# Substitutions in a minibinder against Zobellella RaiA

A phenylalanine, exposed on a β-strand among mostly polar and charged neighbours, marked the binding site on the ribosome-associated translation inhibitor RaiA from Zobellella. All structures and binding effects described here were predicted in silico, and none was measured.

Target sequence: MSIAITSHVIDISPSIRERIESRFEKLNRRQIVLINPHVVIQKEGLNYLVEAKAGVPNDTLFAQAEHEDLYAAINELGQKLERQLGRYADKPLSQRAQVAQPVVEEDED

Starting binder, a 91-residue helical minibinder: MSKEELRKLYIKKFLKILEEIEKEGATKENLEKFKKLYKKFADANASGSSKLINALIAMRNGIRNFKETKDEKELQKTVKKVKKQLKKLLQ

Computed backbone of the complex, before any changes:
Amino acid sequence: MSIAITSHVIDISPSIRERIESRFEKLNRRQIVLINPHVVIQKEGLNYLVEAKAGVPNDTLFAQAEHEDLYAAINELGQKLERQLGRYADKPLSQRAQVAQPVVEEDED
Amino acid sequence: MSKEELRKLYIKKFLKILEEIEKEGATKENLEKFKKLYKKFADANASGSSKLINALIAMRNGIRNFKETKDEKELQKTVKKVKKQLKKLLQ
């Protein structure tokens, strides 16, 4: 699986690419094709911000994570994607276009 | 709340911020409002389609470019484009 990686803050070392690829390889266990996966790495103050987008049939996975340690941010990003894909895969095929886990409405921000 | 209702609520919140940027120009406050809502939208996983996500990524990229170039005219072009895209998604 080819993963596009864009970094606005660091060069992408083989170690960083391997960590991202490892997280995405776990997603392949569900045998759901990922379309054009793309990871963006940015820095916000002392934190790395990592963001991922990947297409799935009739839906899109989209997550971000933030941590002072880049590898920790990548691991958290992978966990979020695994949860999203798990919820997607547990739905009947006819429902996969619009259904994700409900999220409580923001009340103040 | 259904996923469609939640998605529309996020679209309306984003449109409000974009209108602020359009009227006032980019300020520290309205750009931070966008960043904060963008993070919440990502955490909420409210999308259901790539059209909303792509529009919001385009706005995120426009803001990043603005921080580098300070080109308000180019930012405002992006704001107008993304506002139009989001309004279509409410219909």

That phenylalanine was target F62. The binder's helix 2 met it through Y38, F41 and A42, and helix 3 through I53 and I57. Around this patch, binder K35, K39 and D43 formed salt bridges with target E44, E66 and K80, respectively. Each design was built on, and compared with, the best one so far, called the reference. Substitutions always denote binder residues.

## 1. K3R and L52K

K3, in helix 1, grazed target V103, and L52, in helix 3, made no lasting target contact. The pair appeared unfavorable to predicted binding and was dropped. The binder could no longer be placed with confidence. L52K may have disturbed the binder's own packing, but it was not tested alone.

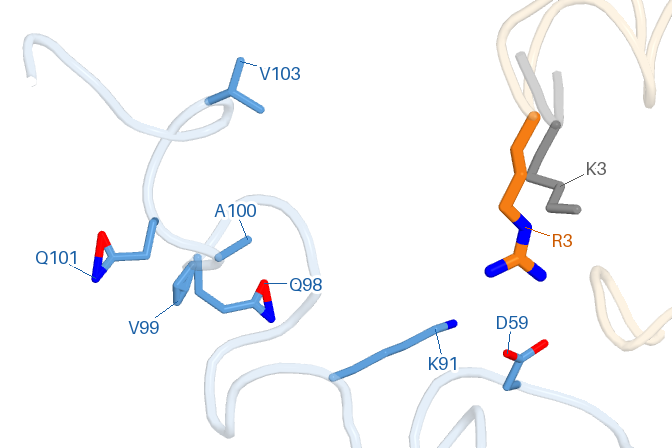
K3R near target D59, K91 and V103, with the old side chain in gray, the new one in orange and target residues in blue. The close-ups each come from a single predicted structure, whose polar contacts are dashed; the discussion ignores those that don't recur across predictions.

## 2. K40D, I53E and R60K

K40, in helix 2, formed a salt bridge with target D109. In helix 3, I53 lay against target T60 and F62, and R60 brushed target Q42. This binder was expected to bind far less avidly than the reference, and its pose was unresolved. A carboxylate against an aromatic ring and an acid facing another acid were both plausible causes.

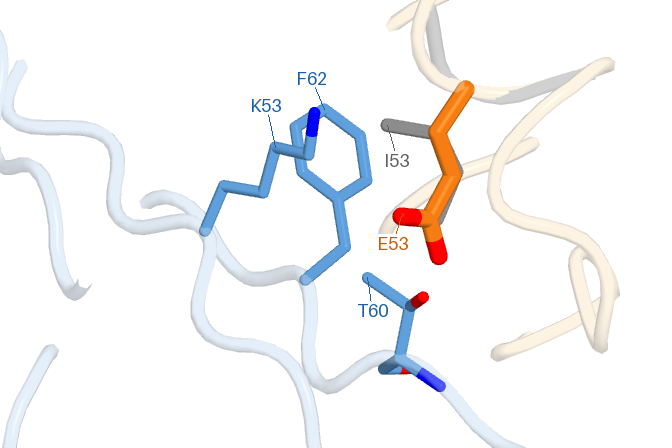
I53E, laid onto the reference pose, with target K53, T60 and F62.

## 3. K36H, F41L and G48S

In helix 2, K36 had no persistent target partner, while F41 rested on target F62. G48, in the following loop, lightly touched target N58 and D59. The substitutions rendered the binder less potent in the prediction, leaving no reliable pose. Losing the aromatic contact or the flexible glycine could have been responsible.

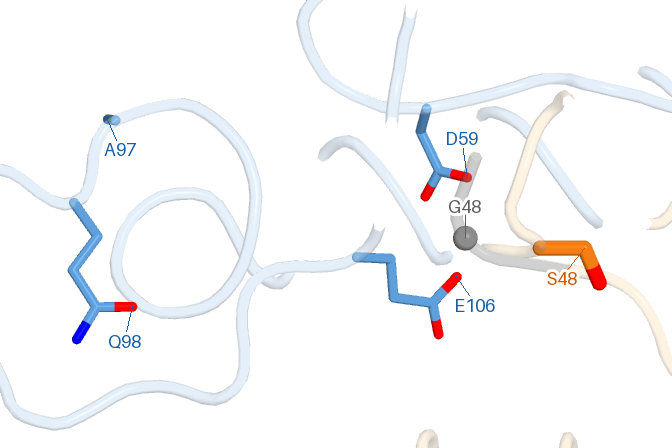
G48S with target D59, A97, Q98 and E106.

## 4. A42S

A42, in helix 2, sat against target F62 and Q64. Serine here seemed highly unfavorable to predicted binding, and no dependable pose emerged. Since only a hydroxyl was added, the position probably had little tolerance for extra bulk or for a polar group against the ring.

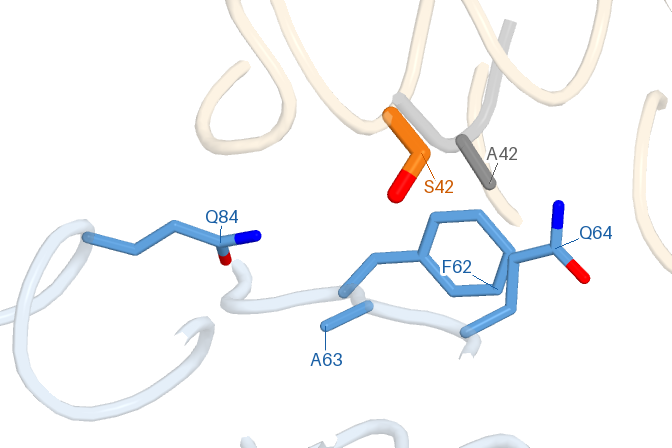
A42S with target F62, A63, Q64 and Q84.

## 5. K13E

K13, in helix 1, made no steady contact with the target. The binder with K13E was expected to bind about as avidly as the reference, which was retained. The pose shifted, but the glutamate found no partner either, suggesting that this charge lay too far from the interface to matter.

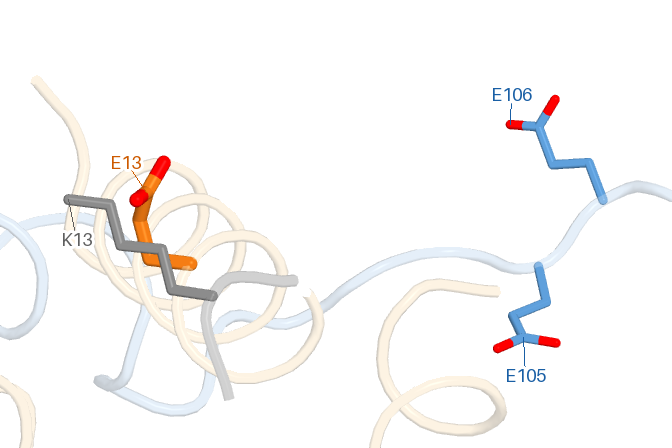
K13E with target E105 and E106.

## 6. K3R and S50M

K3 only skimmed target V103, and S50, early in helix 3, only skimmed target T60. The pair made the binder more potent in the prediction, and this design became the reference.

In a shifted pose, R3 formed a salt bridge with target D59, although it also approached the like-charged target K91. M50 packed against target T60, to which the backbone of binder G48 now hydrogen-bonded. Either longer side chain could have helped anchor this edge of the site. The presence of K3R here also pointed to L52K as the likelier problem in design 1.

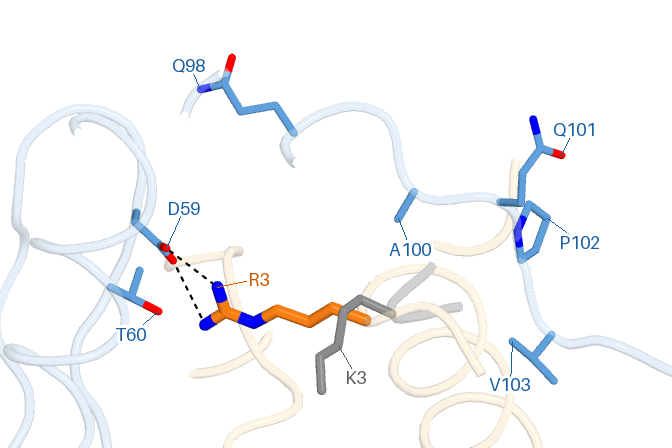
K3R with target D59, T60 and V103.

## 7. Y38R

Y38, in helix 2, hydrogen-bonded to target E51 and packed against target E51, F62 and Q64. Arginine seemed inconsequential for predicted binding and was not kept. R38 formed a salt bridge with E51 and a hydrogen bond to Q64, but no longer covered F62. The polar gains may simply have offset the lost packing.

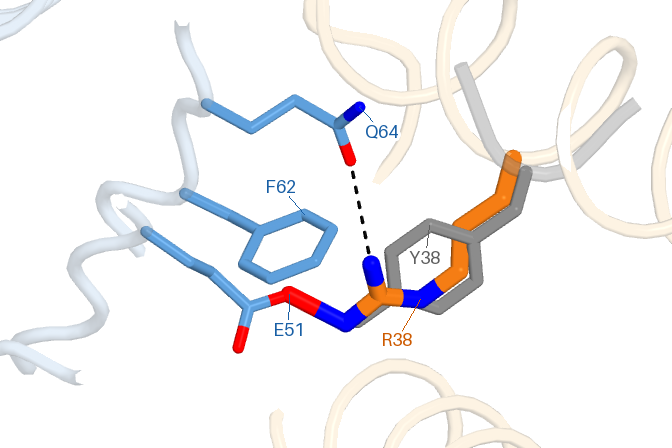
Y38R with target E51, F62 and Q64.

## 8. K39F

K39, in helix 2, was paired with target E66 in a salt bridge. The binder with K39F was expected to bind more avidly, and it became the reference.

F39 lay against target L49 and Q64. The backbone of binder A42 gained a hydrogen bond to target Q84, and binder R60 switched its salt bridge from target E51 to E44. Covering a leucine with a ring was probably worth more than an exposed ion pair, which competes with water.

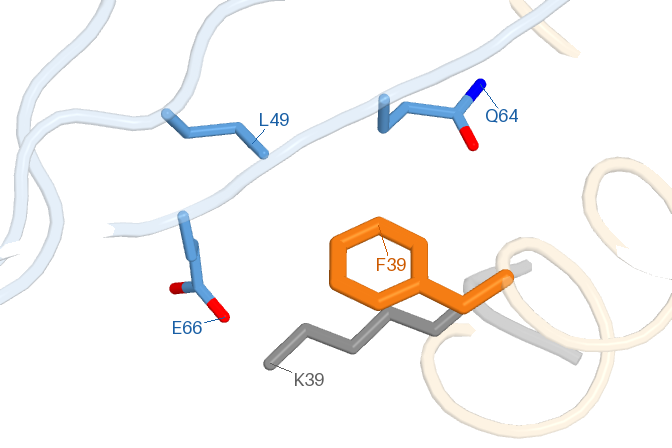
K39F with target L49, Q64 and E66.

## 9. R3K, Y38Q and I53V

R3 was paired with target D59, Y38 contacted target E51, F62 and Q64, and I53 lay on target K53, T60 and F62. Together the substitutions left predicted potency about unchanged, so the reference stayed. K3 preserved the salt bridge. Q38 kept F62 and Q64 but lost E51, while V53 kept K53 and F62 but lost T60. The smaller side chains apparently still covered the central ring well enough.

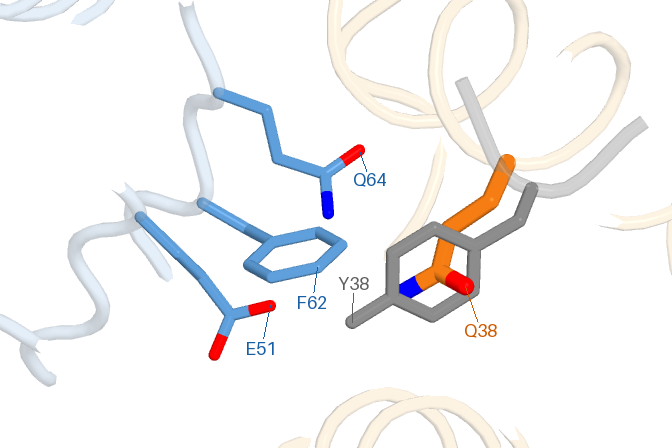
Y38Q with target E51, F62 and Q64.

## 10. S49G

S49, in the loop before helix 3, made only a glancing contact with target T60. Glycine appeared strongly unfavorable to predicted binding. G49 touched T60 just as lightly, and binder M50 even gained packing on target K53, so the contacts did not explain the loss. Glycine may have loosened the loop or removed a serine cap from the helix.

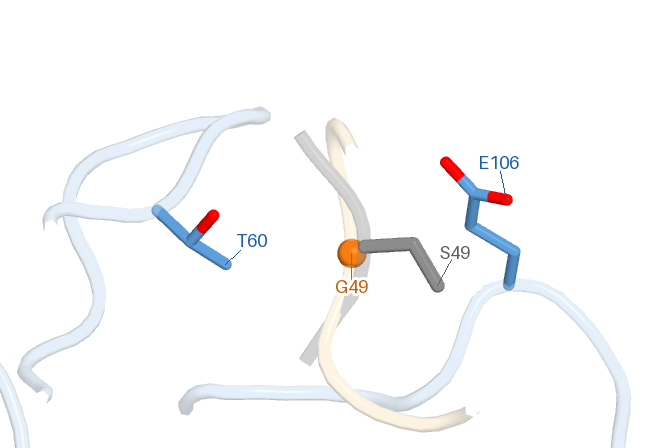
S49G with target T60 and E106.

## 11. A42E and R60L

A42 packed against target F62, with its backbone hydrogen-bonded to target Q84, and R60 formed a salt bridge with target E44. This binder was expected to bind much less avidly, and its placement was uncertain. A large, charged residue at position 42 was suspect after design 4, though removing the arginine's charge could also have contributed.

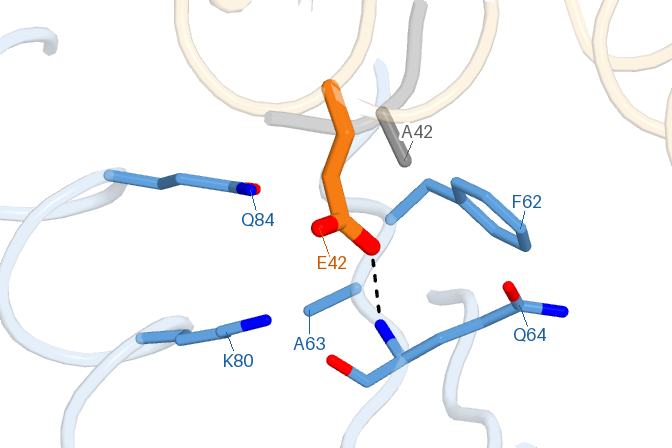
A42E with target F62, A63, Q64, K80 and Q84.

## 12. S2T, F39Y and G48T

S2, near the N-terminus, had no regular target contact. F39 rested on target L49 and Q64, and G48 lay loosely beside target D59 and T60. These substitutions lowered predicted potency and were discarded.

T2 remained free, Y39 kept the same partners, and T48 packed against D59. Binder R60 moved from target E44 back to E51. The contacts offered no clear cause, although a β-branched residue may have strained a loop suited to glycine.

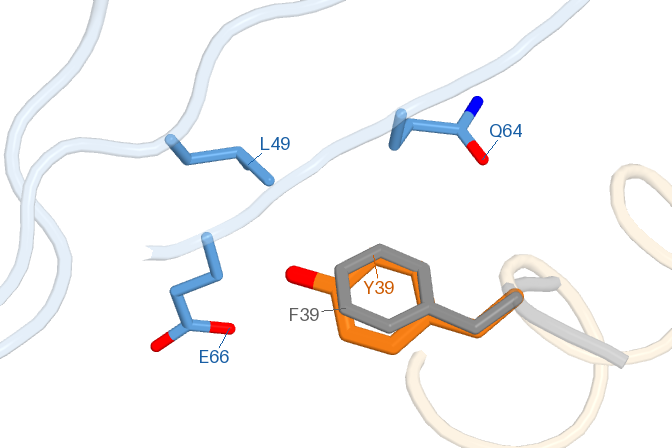
F39Y with target L49, Q64 and E66.

## 13. I57L and R64N

In helix 3, I57 packed against target F62 and R64 against target H8. The pair seemed very unfavorable to predicted binding, and no trustworthy pose remained. Leucine's different branching may have fitted the ring poorly, or asparagine may have been too short to reach the histidine.

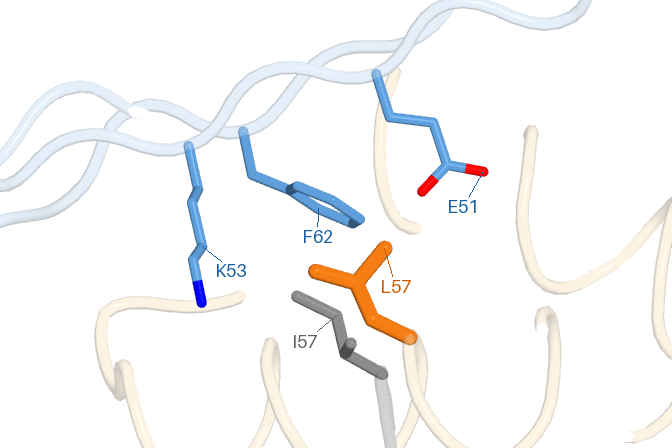
I57L with target E51, K53 and F62.

## 14. F41G and I53M

F41 and I53 both lay against target F62, with I53 also reaching target K53 and T60. The resulting binder was expected to bind far less avidly and could not be positioned reliably. Glycine would remove a ring from the central patch and weaken helix 2, making it the likelier cause, though methionine was not tested separately.

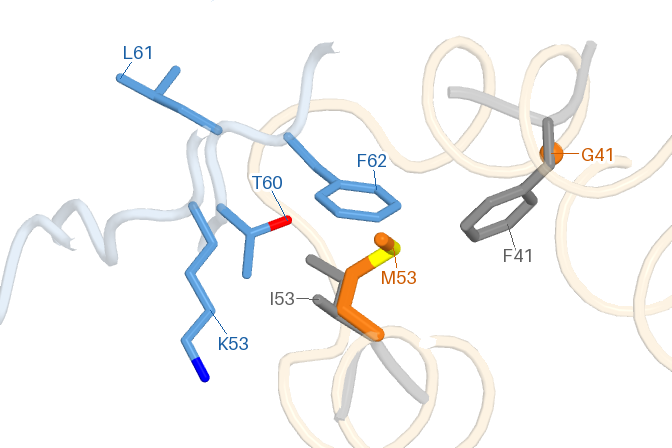
I53M and F41G, laid onto the reference pose, with target K53, T60, L61 and F62.

## 15. Y38K, M50E and I53V

Y38 contacted target E51, F62 and Q64, M50 rested on target T60, and I53 lay on target K53, T60 and F62. The three substitutions raised predicted potency, and this design became the reference.

K38 formed a salt bridge with E51 while still packing on F62 and Q64, a combination that neither arginine nor glutamine had achieved. E50 paired with target K53, and its backbone hydrogen-bonded to T60. V53 kept the isoleucine's partners. Binder F39, A42 and S47 gained packing on target A65, A63 and T60, respectively, while binder R60 lost its bridge to E44. Matching charges around an intact nonpolar centre probably helped, but no single substitution could be credited.

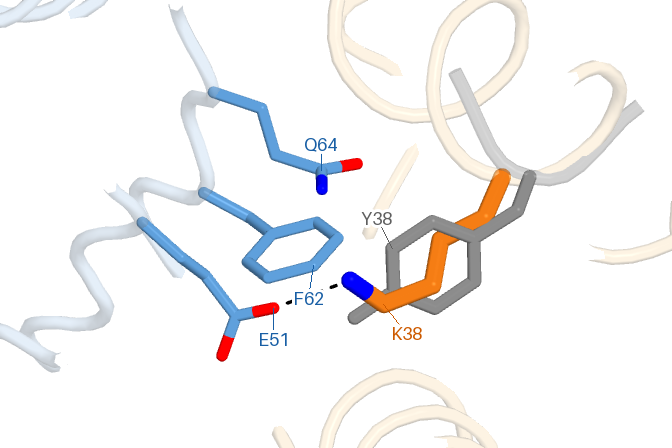
Y38K with target E51, F62 and Q64.

## 16. R3A and N45D

R3 formed a salt bridge with target D59, and N45, in the loop after helix 2, lay against target Q84. The pair appeared unfavorable to predicted binding and was not kept. D45 retained Q84 and gained a salt bridge with target R87, but A3 lost contact with the target, and binder S47 left target T60. The new ion pair apparently did not make up for those losses.

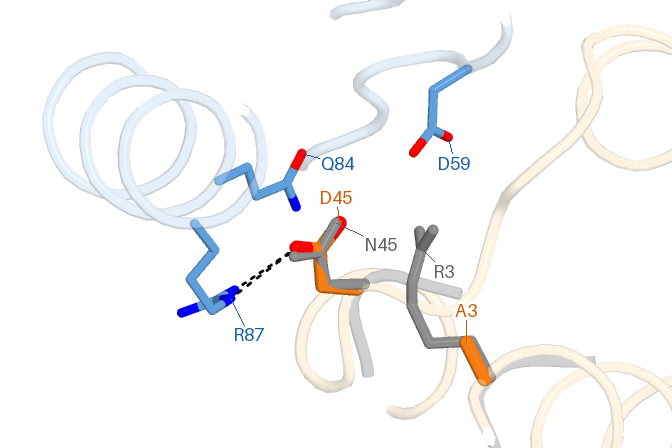
N45D and R3A with target D59, Q84 and R87.

## What the predictions favored

Design 15 was the best overall. It differed from the start by K3R, Y38K, K39F, S50E and I53V, and was predicted to bind far better, with a confidently modelled interface.

Final sequence: MSREELRKLYIKKFLKILEEIEKEGATKENLEKFKKLKFKFADANASGSEKLVNALIAMRNGIRNFKETKDEKELQKTVKKVKKQLKKLLQ

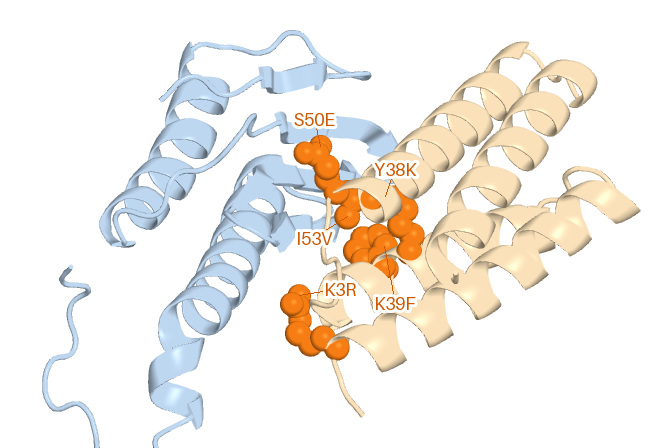
The final complex, with the target in pale blue, the binder in pale orange and side chains that differ from the start as orange spheres.

The predictions favored close nonpolar packing around target F62, supplied by binder F41, a small A42, valine or isoleucine at 53, and I57. Beside this patch, a phenylalanine at binder position 39 suited target L49 and Q64 better than lysine had suited target E66. Lysine at 38 linked the centre to the rim, covering F62 while pairing with target E51.

At the rim, the favored design complemented the target's charges. Binder R3 met target D59, K35 met E44 and E66, R60 met E51, and K67 met E44. The binder's acids D43 and E50 met target K80 and K53, and binder R64 reached target H8. The loop carrying binder G48 and S49 ran along target D59 and T60, held by backbone hydrogen bonds.

The clearest changes to avoid, each tested alone, were serine at binder position 42 and glycine at 49. On the weaker evidence of combined substitutions, the predictions also disfavored shrinking F41, putting charge at 42, 52 or 53, replacing G48, I57 or R64, and removing the positive charge at 3 or 60.